# Tuning an antibody Fv against a bacterial helix-turn-helix protein

Target, a bacterial helix-turn-helix domain-containing protein: MQAQEQLYTVKEVAEILKTGVNYVYKLKNAGLLRFLVIGRLKCRKSELERFLSEYEGYDITDPFNIKPIDKEGTYETEENAHNN

Starting Fv: VH: EVKLVESGGGLVKLGGSLKLSCAASGFTFSDYAMSWVRQTPEKRLELVAAINPNGGLTYYPDTVKGLFTISRDNAKNTLYLQMSRLKSEDTALYYCTRSLNKGVFVGLFDYWGQGTSVTVSS VL: DIVLTQSTSSLSASLGDRVTITCRASQDISDYLSWYQQRPDGTVKLLIYYASTLQSGVPSRFSGSGSGTDYSLTITNLEQEDIATYFCQQTYKPKSPTFGGGTKLEIK

Structure prediction before any mutation:
Amino acid sequence: MQAQEQLYTVKEVAEILKTGVNYVYKLKNAGLLRFLVIGRLKCRKSELERFLSEYEGYDITDPFNIKPIDKEGTYETEENAHNN
Amino acid sequence: EVKLVESGGGLVKLGGSLKLSCAASGFTFSDYAMSWVRQTPEKRLELVAAINPNGGLTYYPDTVKGLFTISRDNAKNTLYLQMSRLKSEDTALYYCTRSLNKGVFVGLFDYWGQGTSVTVSS
Amino acid sequence: DIVLTQSTSSLSASLGDRVTITCRASQDISDYLSWYQQRPDGTVKLLIYYASTLQSGVPSRFSGSGSGTDYSLTITNLEQEDIATYFCQQTYKPKSPTFGGGTKLEIK
């Protein structure tokens, strides 16, 4: 049984990423996440998986200015937060 | 007209250092990620370094990590490559390149300079 | 690293011919494949990206096709200015893009 490719709408990508649709459009416009046009924008499941794999370890709050998580100004882990 | 002009190449001894420059014009330099791509004597193309628009994030292959440093001066529209502890395998034609997309580096190069030659002699 | 193989290193053709240059990836790269032209004087231009998207200013006689692991660049109505070496490149892993070995095109 072959793995089945799935297509997600922009809204479905936003739901999977637990973010808003405007942020998903920023990912697209920054070139970090590719879409197909089939009437409307669609993202392959495999493309979303590629994106998550490639940008793991980065703060991508601003898709046009990404940062490694462990650099100056990154958010604290739950362990680090308890040290305060 | 987008223009990228490299300089600073030349002959250098094993273990030596060299700093390359790339003067950029015809576009808003600070909007684009920039890179150095080299072509070896065997004609293979390799990414050497890339830098995001504000200079805050850099990328290097393992072969040059810790040896080469990419930097930029957005006020002067200039990209740099500092090379240290040069080896014979660093002999190449070094191209300055501009990212196709504004913003973060995604590995596509829409404009290339003419290249500056670096020869590392034993 | 993702290895790109251009099985033909050198190719001769006549003016007006149609030529096809191939590139095979060591894994599925989901159309993250681009083509570059390097002329004999060393000038490099981006021709095609995302497998089939023509870069602005590139003549329509250039086209790209393929999917998965197998990609092609096609040049129709070959002209003298098309004497060049053609490189494929993957950006599926954009922080470690890799190039094919190149295919040198000569005109008889």

HC and LC mark the antibody's heavy and light chains, each numbered sequentially. All structures and binding effects here are computed, not measured.

The site has a charged side, with target R34, E47, R50 and E54, and a more hydrophobic side, with target L32, Y55, Y58, F64, I66 and P68. At the start, LC CDR-L1 and CDR-L3 face the charged side, and LC Y50 lies against target R34. HC L57 and HC V104 cover parts of the hydrophobic side, while HC N54 hydrogen-bonds to target N65.

## Trial 1: LC Y92->H

LC Y92->H is predicted to diminish binding sharply. This CDR-L3 tyrosine rests against target R50 and hydrogen-bonds to it through the backbone. With histidine, the complex cannot be modelled reliably. Histidine has the same backbone, so the smaller, more polar ring may be a poorer surface for the arginine.

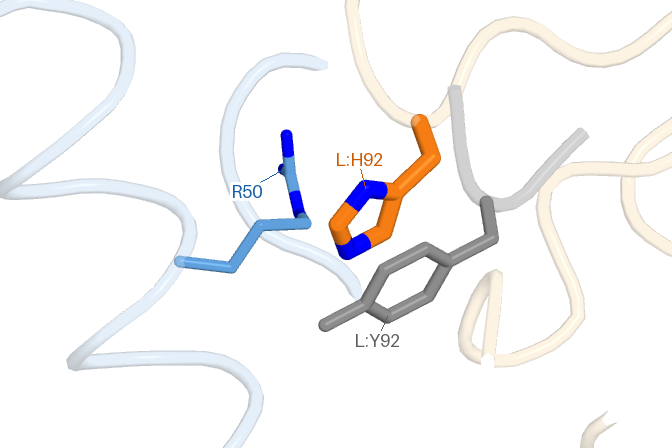
LC Y92->H beside target R50, with the old side chain gray, the new one orange and target residues blue. Only one of the repeated predictions is pictured each time, with dashes for its possible hydrogen bonds; the text counts only contacts that most of the models share.

## Trial 2: LC Y32->A

LC Y32->A scores far below the starting design. The CDR-L1 tyrosine lies against target R34, E47 and R50 and hydrogen-bonds to the last two. No dependable binding mode emerges with alanine, presumably because a methyl group supplies neither the broad surface nor the hydroxyl.

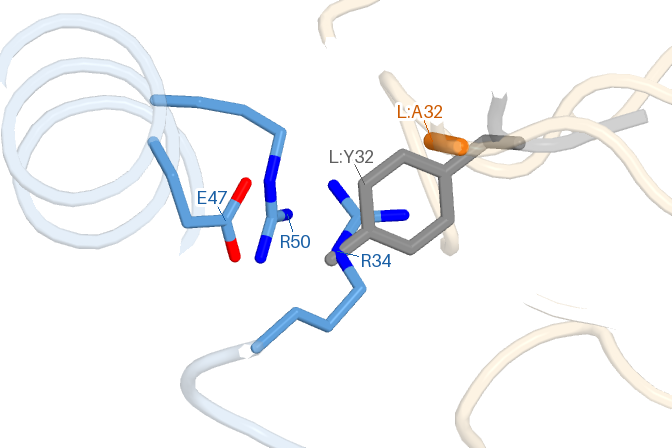
LC Y32->A with target R34, E47 and R50.

## Trial 3: LC S30->Q

LC S30->Q is predicted to boost binding. In CDR-L1, serine only grazes target R34. Glutamine reaches target S46, and its backbone hydrogen-bonds to R34. A longer, neutral polar side chain seems to suit this edge of the site, and the replacement is kept.

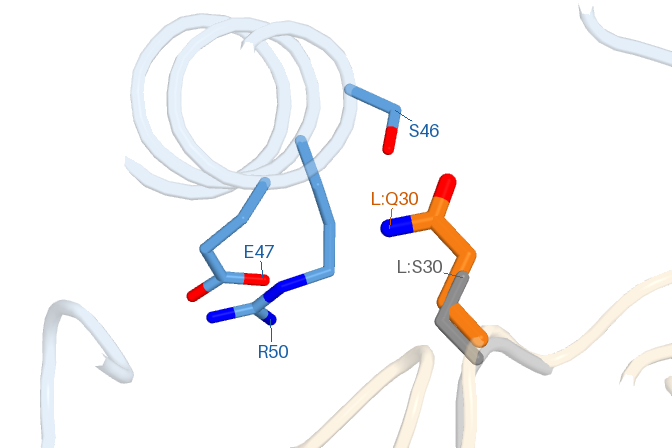
LC S30->Q with target S46, E47 and R50.

## Trial 4: LC D31->N

LC D31->N scores below the best design so far. The CDR-L1 aspartate just brushes target R34 and R44, and asparagine makes no consistent contact. The two are similar in size, so the likely cost is the negative charge, which can attract arginines without touching them closely.

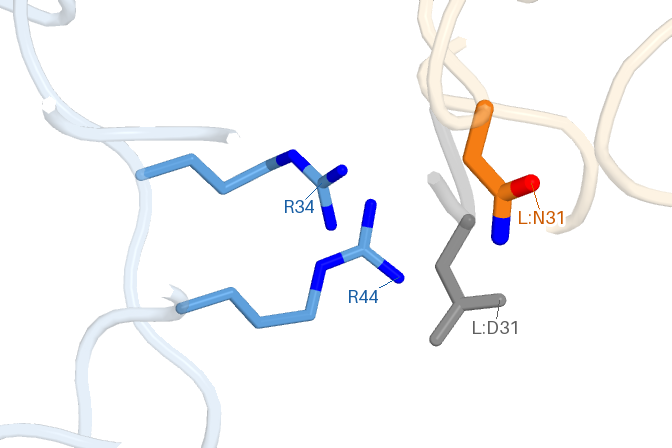
LC D31->N with target R34 and R44.

## Trial 5: HC V106->I

HC V106->I leaves predicted binding about unchanged. This CDR-H3 valine skims target A30, G31, L32 and Y55, while isoleucine has no lasting contact. The Fv repositions: HC V104 trades target I66 for G31, LC P94 gains target Y55, and LC K95 loses its salt bridge to target E54. The gains and losses appear to cancel, and valine stays.

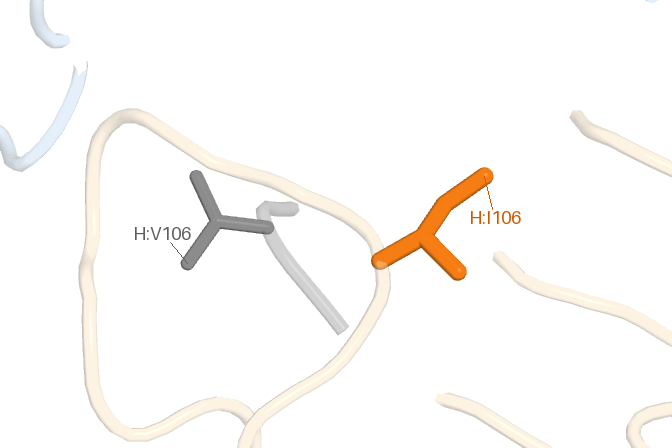
HC V106->I, with the old binder superimposed on the new pose and no target residue near enough to draw.

## Trial 6: HC K102->P

With HC K102->P, the design scores above the best so far. Lysine is only loosely near target A30 and F64, whereas proline sits against the F64 ring. As the Fv resettles, HC N101 and HC V104 meet target G31, and HC G103 forms a backbone-to-backbone hydrogen bond with target A30.

Proline may hold CDR-H3 in a shape that fits here. That seems to outweigh losing the contacts of HC V104 with target I66 and LC Q30 with target S46, plus the LC K95 salt bridge. The proline is carried forward.

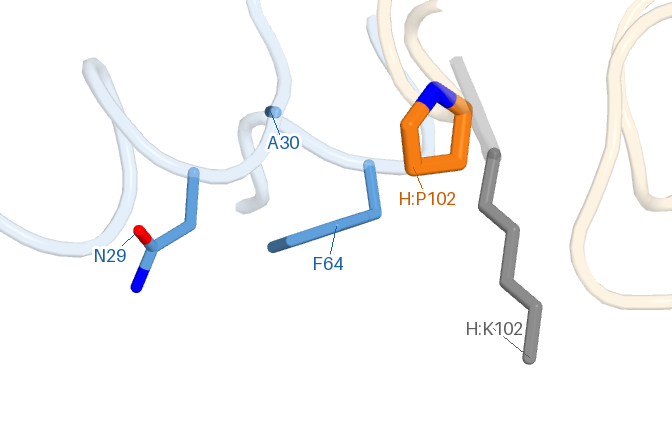
HC K102->P with target N29, A30 and F64.

## Trial 7: LC Y32->W

LC Y32->W is predicted to diminish binding greatly. Tryptophan lies against target R34, E47 and R50 and still hydrogen-bonds to E47, but the bond to R50 is gone. The Fv also moves, bringing LC K93 against target E54 and breaking the LC Q30 bond to R34. Aromatic surface alone looks insufficient; tyrosine's size and hydroxyl placement probably both matter.

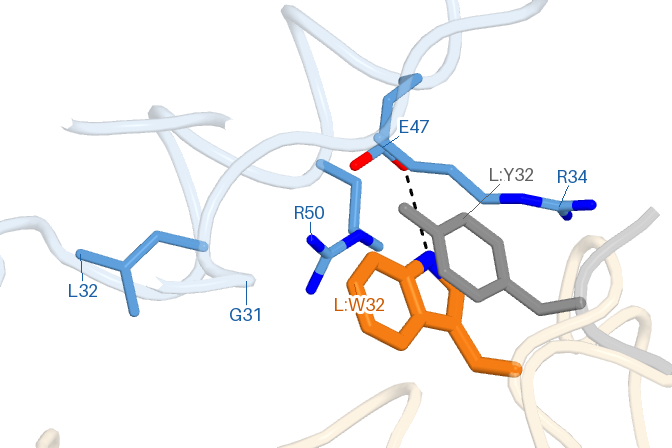
LC Y32->W with target G31, L32, R34, E47 and R50.

## Trial 8: HC G103->P

HC G103->P scores below the best design so far. Glycine's backbone bond to target A30 gives way to a glancing contact with target F64. HC N101 and HC V104 lose target G31, and LC Q30 loses its bond to target R34. Proline lacks a backbone NH and restricts the turn, either of which could keep CDR-H3 from lying close.

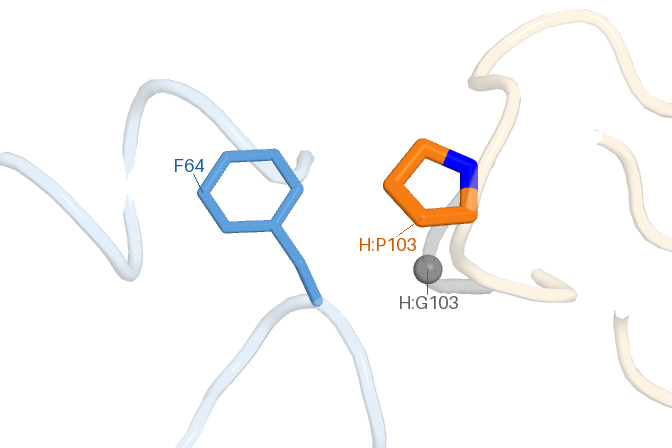
HC G103->P near target F64, with the old binder superimposed on the new pose.

## Trial 9: LC K93->R

LC K93->R makes little difference to predicted binding. In CDR-L3, arginine lies against target E54, which lysine only approaches, but the Fv adjusts and LC Q30 loses its bond to target R34. Either positive side chain seems acceptable beside the glutamate, and lysine remains.

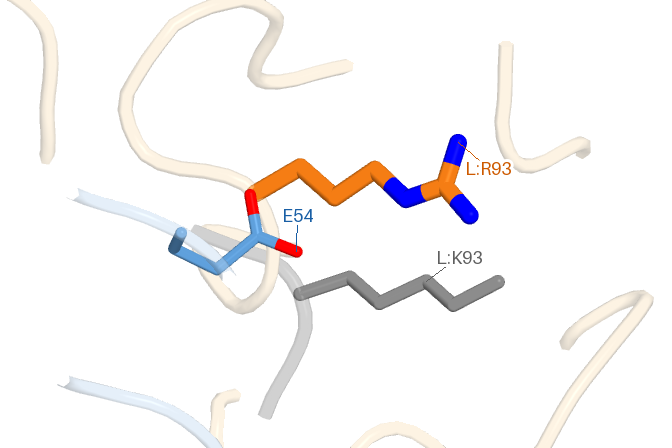
LC K93->R with target E54.

## Trial 10: LC Q30->S

The reversion LC Q30->S is predicted to diminish binding. The backbone hydrogen bond to target R34 fades to a marginal contact. Glutamine therefore still helps with HC P102 present, perhaps by influencing how CDR-L1 sits, and it stays.

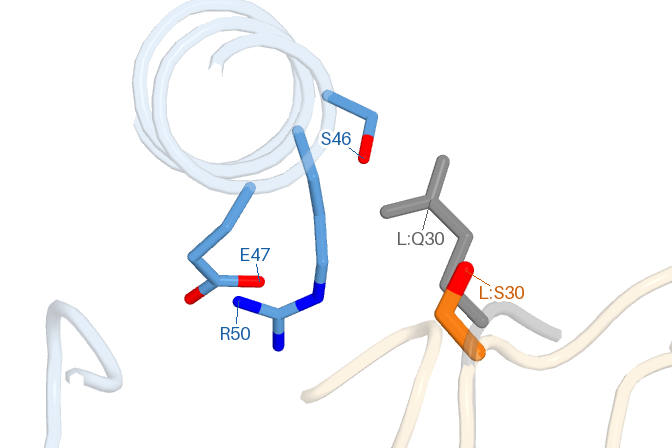
LC Q30->S with target S46, E47 and R50.

## Trial 11: LC K95->F

LC K95->F is predicted to boost binding. By now this CDR-L3 lysine has no salt bridge and simply leans on target Y58. Phenylalanine nestles among target Y55, Y58 and I66, a plausible home for a nonpolar ring. LC K93 also gains a salt bridge to target E54, HC P102 reaches target A30, and LC Q30 regains target S46. The replacement joins the best design so far.

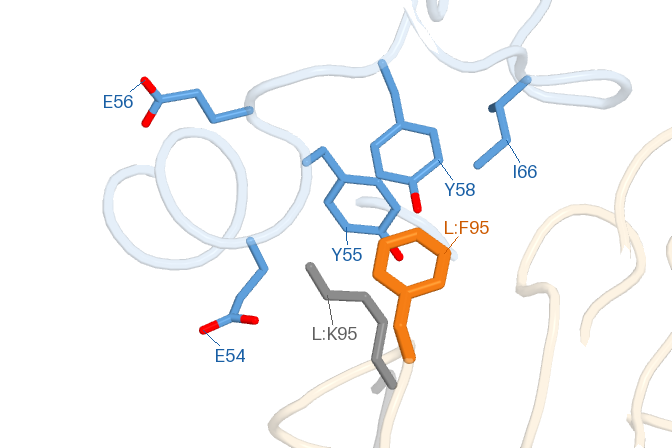
LC K95->F with target E54, Y55, E56, Y58 and I66.

## Trial 12: HC G103->K

HC G103->K scores below the best design so far. Lysine reaches target F64, and HC V104 gains target A30, but the backbone bond to A30 disappears. HC P102 loses both A30 and F64, and HC N101 loses target G31. Since flexible lysine and rigid proline both disturb the loop's contacts, this turn probably needs glycine's small size or backbone freedom.

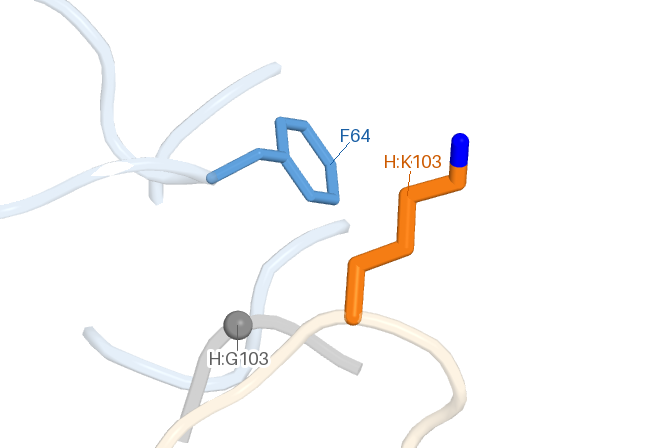
HC G103->K near target F64, with the old binder superimposed on the new pose.

## Trial 13: LC K93->Y

A large drop in predicted binding follows LC K93->Y. Lysine now forms the salt bridge to target E54, and the tyrosine variant has no trustworthy docked arrangement. Given that arginine was tolerated earlier, the lost positive charge is a likely cause, though the ring's bulk could contribute.

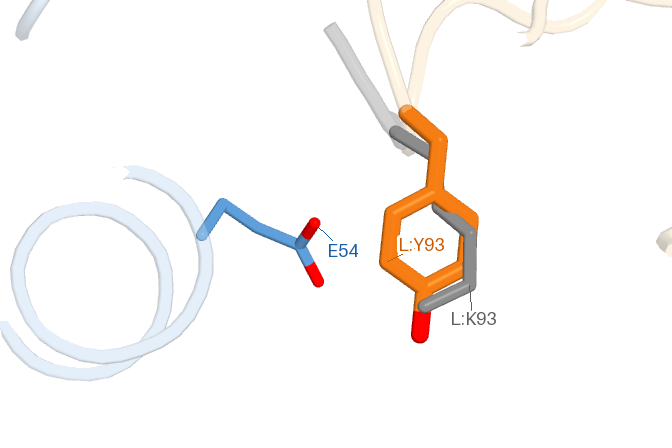
LC K93->Y near target E54, with the variant superimposed on the earlier design's pose.

## Trial 14: HC L57->N

HC L57->N is predicted to diminish binding. The CDR-H2 leucine covers target I66 and P68. Asparagine hydrogen-bonds to the I66 backbone and touches target K67 and P68, but HC N101 loses target G31 and HC P102 loses target A30 and F64. The new bond apparently cannot make up for less hydrophobic cover and a looser CDR-H3.

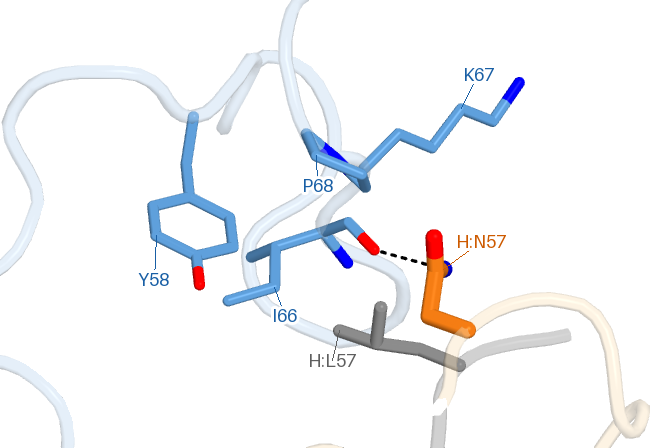
HC L57->N with target Y58, I66, K67 and P68.

## Trial 15: LC Y32->K

LC Y32->K scores far below the best design so far. Tyrosine's contacts with target R34, E47 and R50 give way to a complex too uncertain to interpret. Lysine could in principle pair with E47, but it would put a positive charge near the arginines. Like alanine and tryptophan, it cannot reproduce tyrosine's ring and hydroxyl.

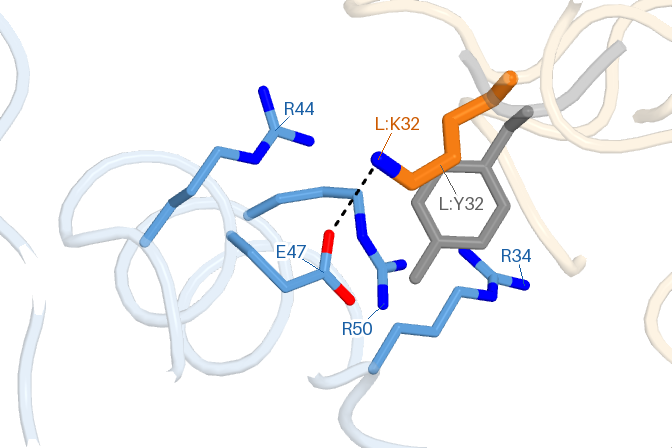
LC Y32->K with target R34, R44, E47 and R50.

## Trial 16: LC Y92->T

LC Y92->T is predicted to diminish binding severely, leaving no reliable placement for the Fv. Threonine has a hydroxyl but no ring to lay against target R50. Together with the histidine result, this suggests that a large aromatic side chain supports both that contact and the backbone bond.

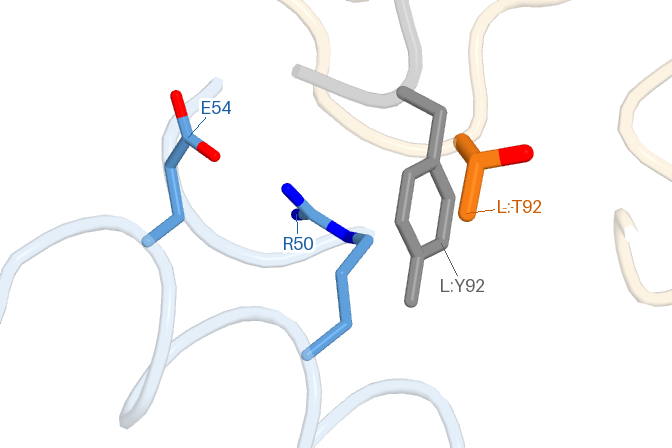
LC Y92->T with target R50 and E54.

## Trial 17: LC F95->Y

LC F95->Y scores far below the best design so far. Phenylalanine fits against target Y55, Y58 and I66, yet one added hydroxyl leaves the docking uncertain. The hydroxyl might clash or be buried without a partner, where flexible lysine could turn its charge away. The contacts cannot settle why the drop is so large.

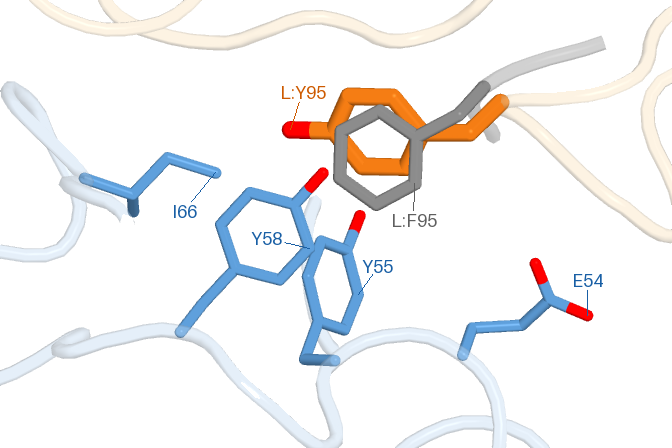
LC F95->Y with target E54, Y55, Y58 and I66.

## The final design

The best design overall carries LC S30->Q / HC K102->P / LC K95->F. It scores far above the start, and its interface is predicted with confidence.

Final Fv: VH: EVKLVESGGGLVKLGGSLKLSCAASGFTFSDYAMSWVRQTPEKRLELVAAINPNGGLTYYPDTVKGLFTISRDNAKNTLYLQMSRLKSEDTALYYCTRSLNPGVFVGLFDYWGQGTSVTVSS VL: DIVLTQSTSSLSASLGDRVTITCRASQDIQDYLSWYQQRPDGTVKLLIYYASTLQSGVPSRFSGSGSGTDYSLTITNLEQEDIATYFCQQTYKPFSPTFGGGTKLEIK

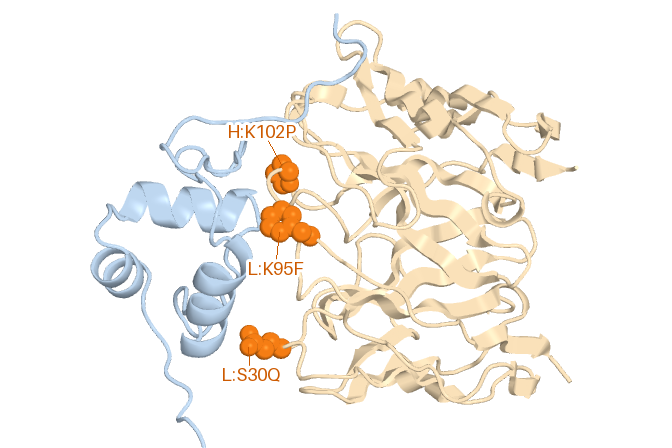
The final complex, with the target pale blue, the binder pale orange and the side chains that differ from the start as orange spheres.

## What this target wants from a binder

On the charged side, the predictions favor tyrosine at LC 32, against target R34, E47 and R50, and at LC 92, against R50. They also favor glutamine at LC 30, a negative charge at LC 31 near the arginines, and a positive one at LC 93 facing target E54.

On the hydrophobic side, they favor phenylalanine at LC 95 for target Y55, Y58 and I66, and leucine at HC 57 for I66 and P68. CDR-H3 does best with proline at HC 102 against target F64, followed by glycine at HC 103 bonding to the target A30 backbone.

The predictions argue against replacing either of those tyrosines, putting tyrosine at LC 93 or LC 95, making HC 57 polar, or adding a side chain at HC 103. Even a conservative replacement can be costly here, and a new contact may not help if neighboring residues lose theirs.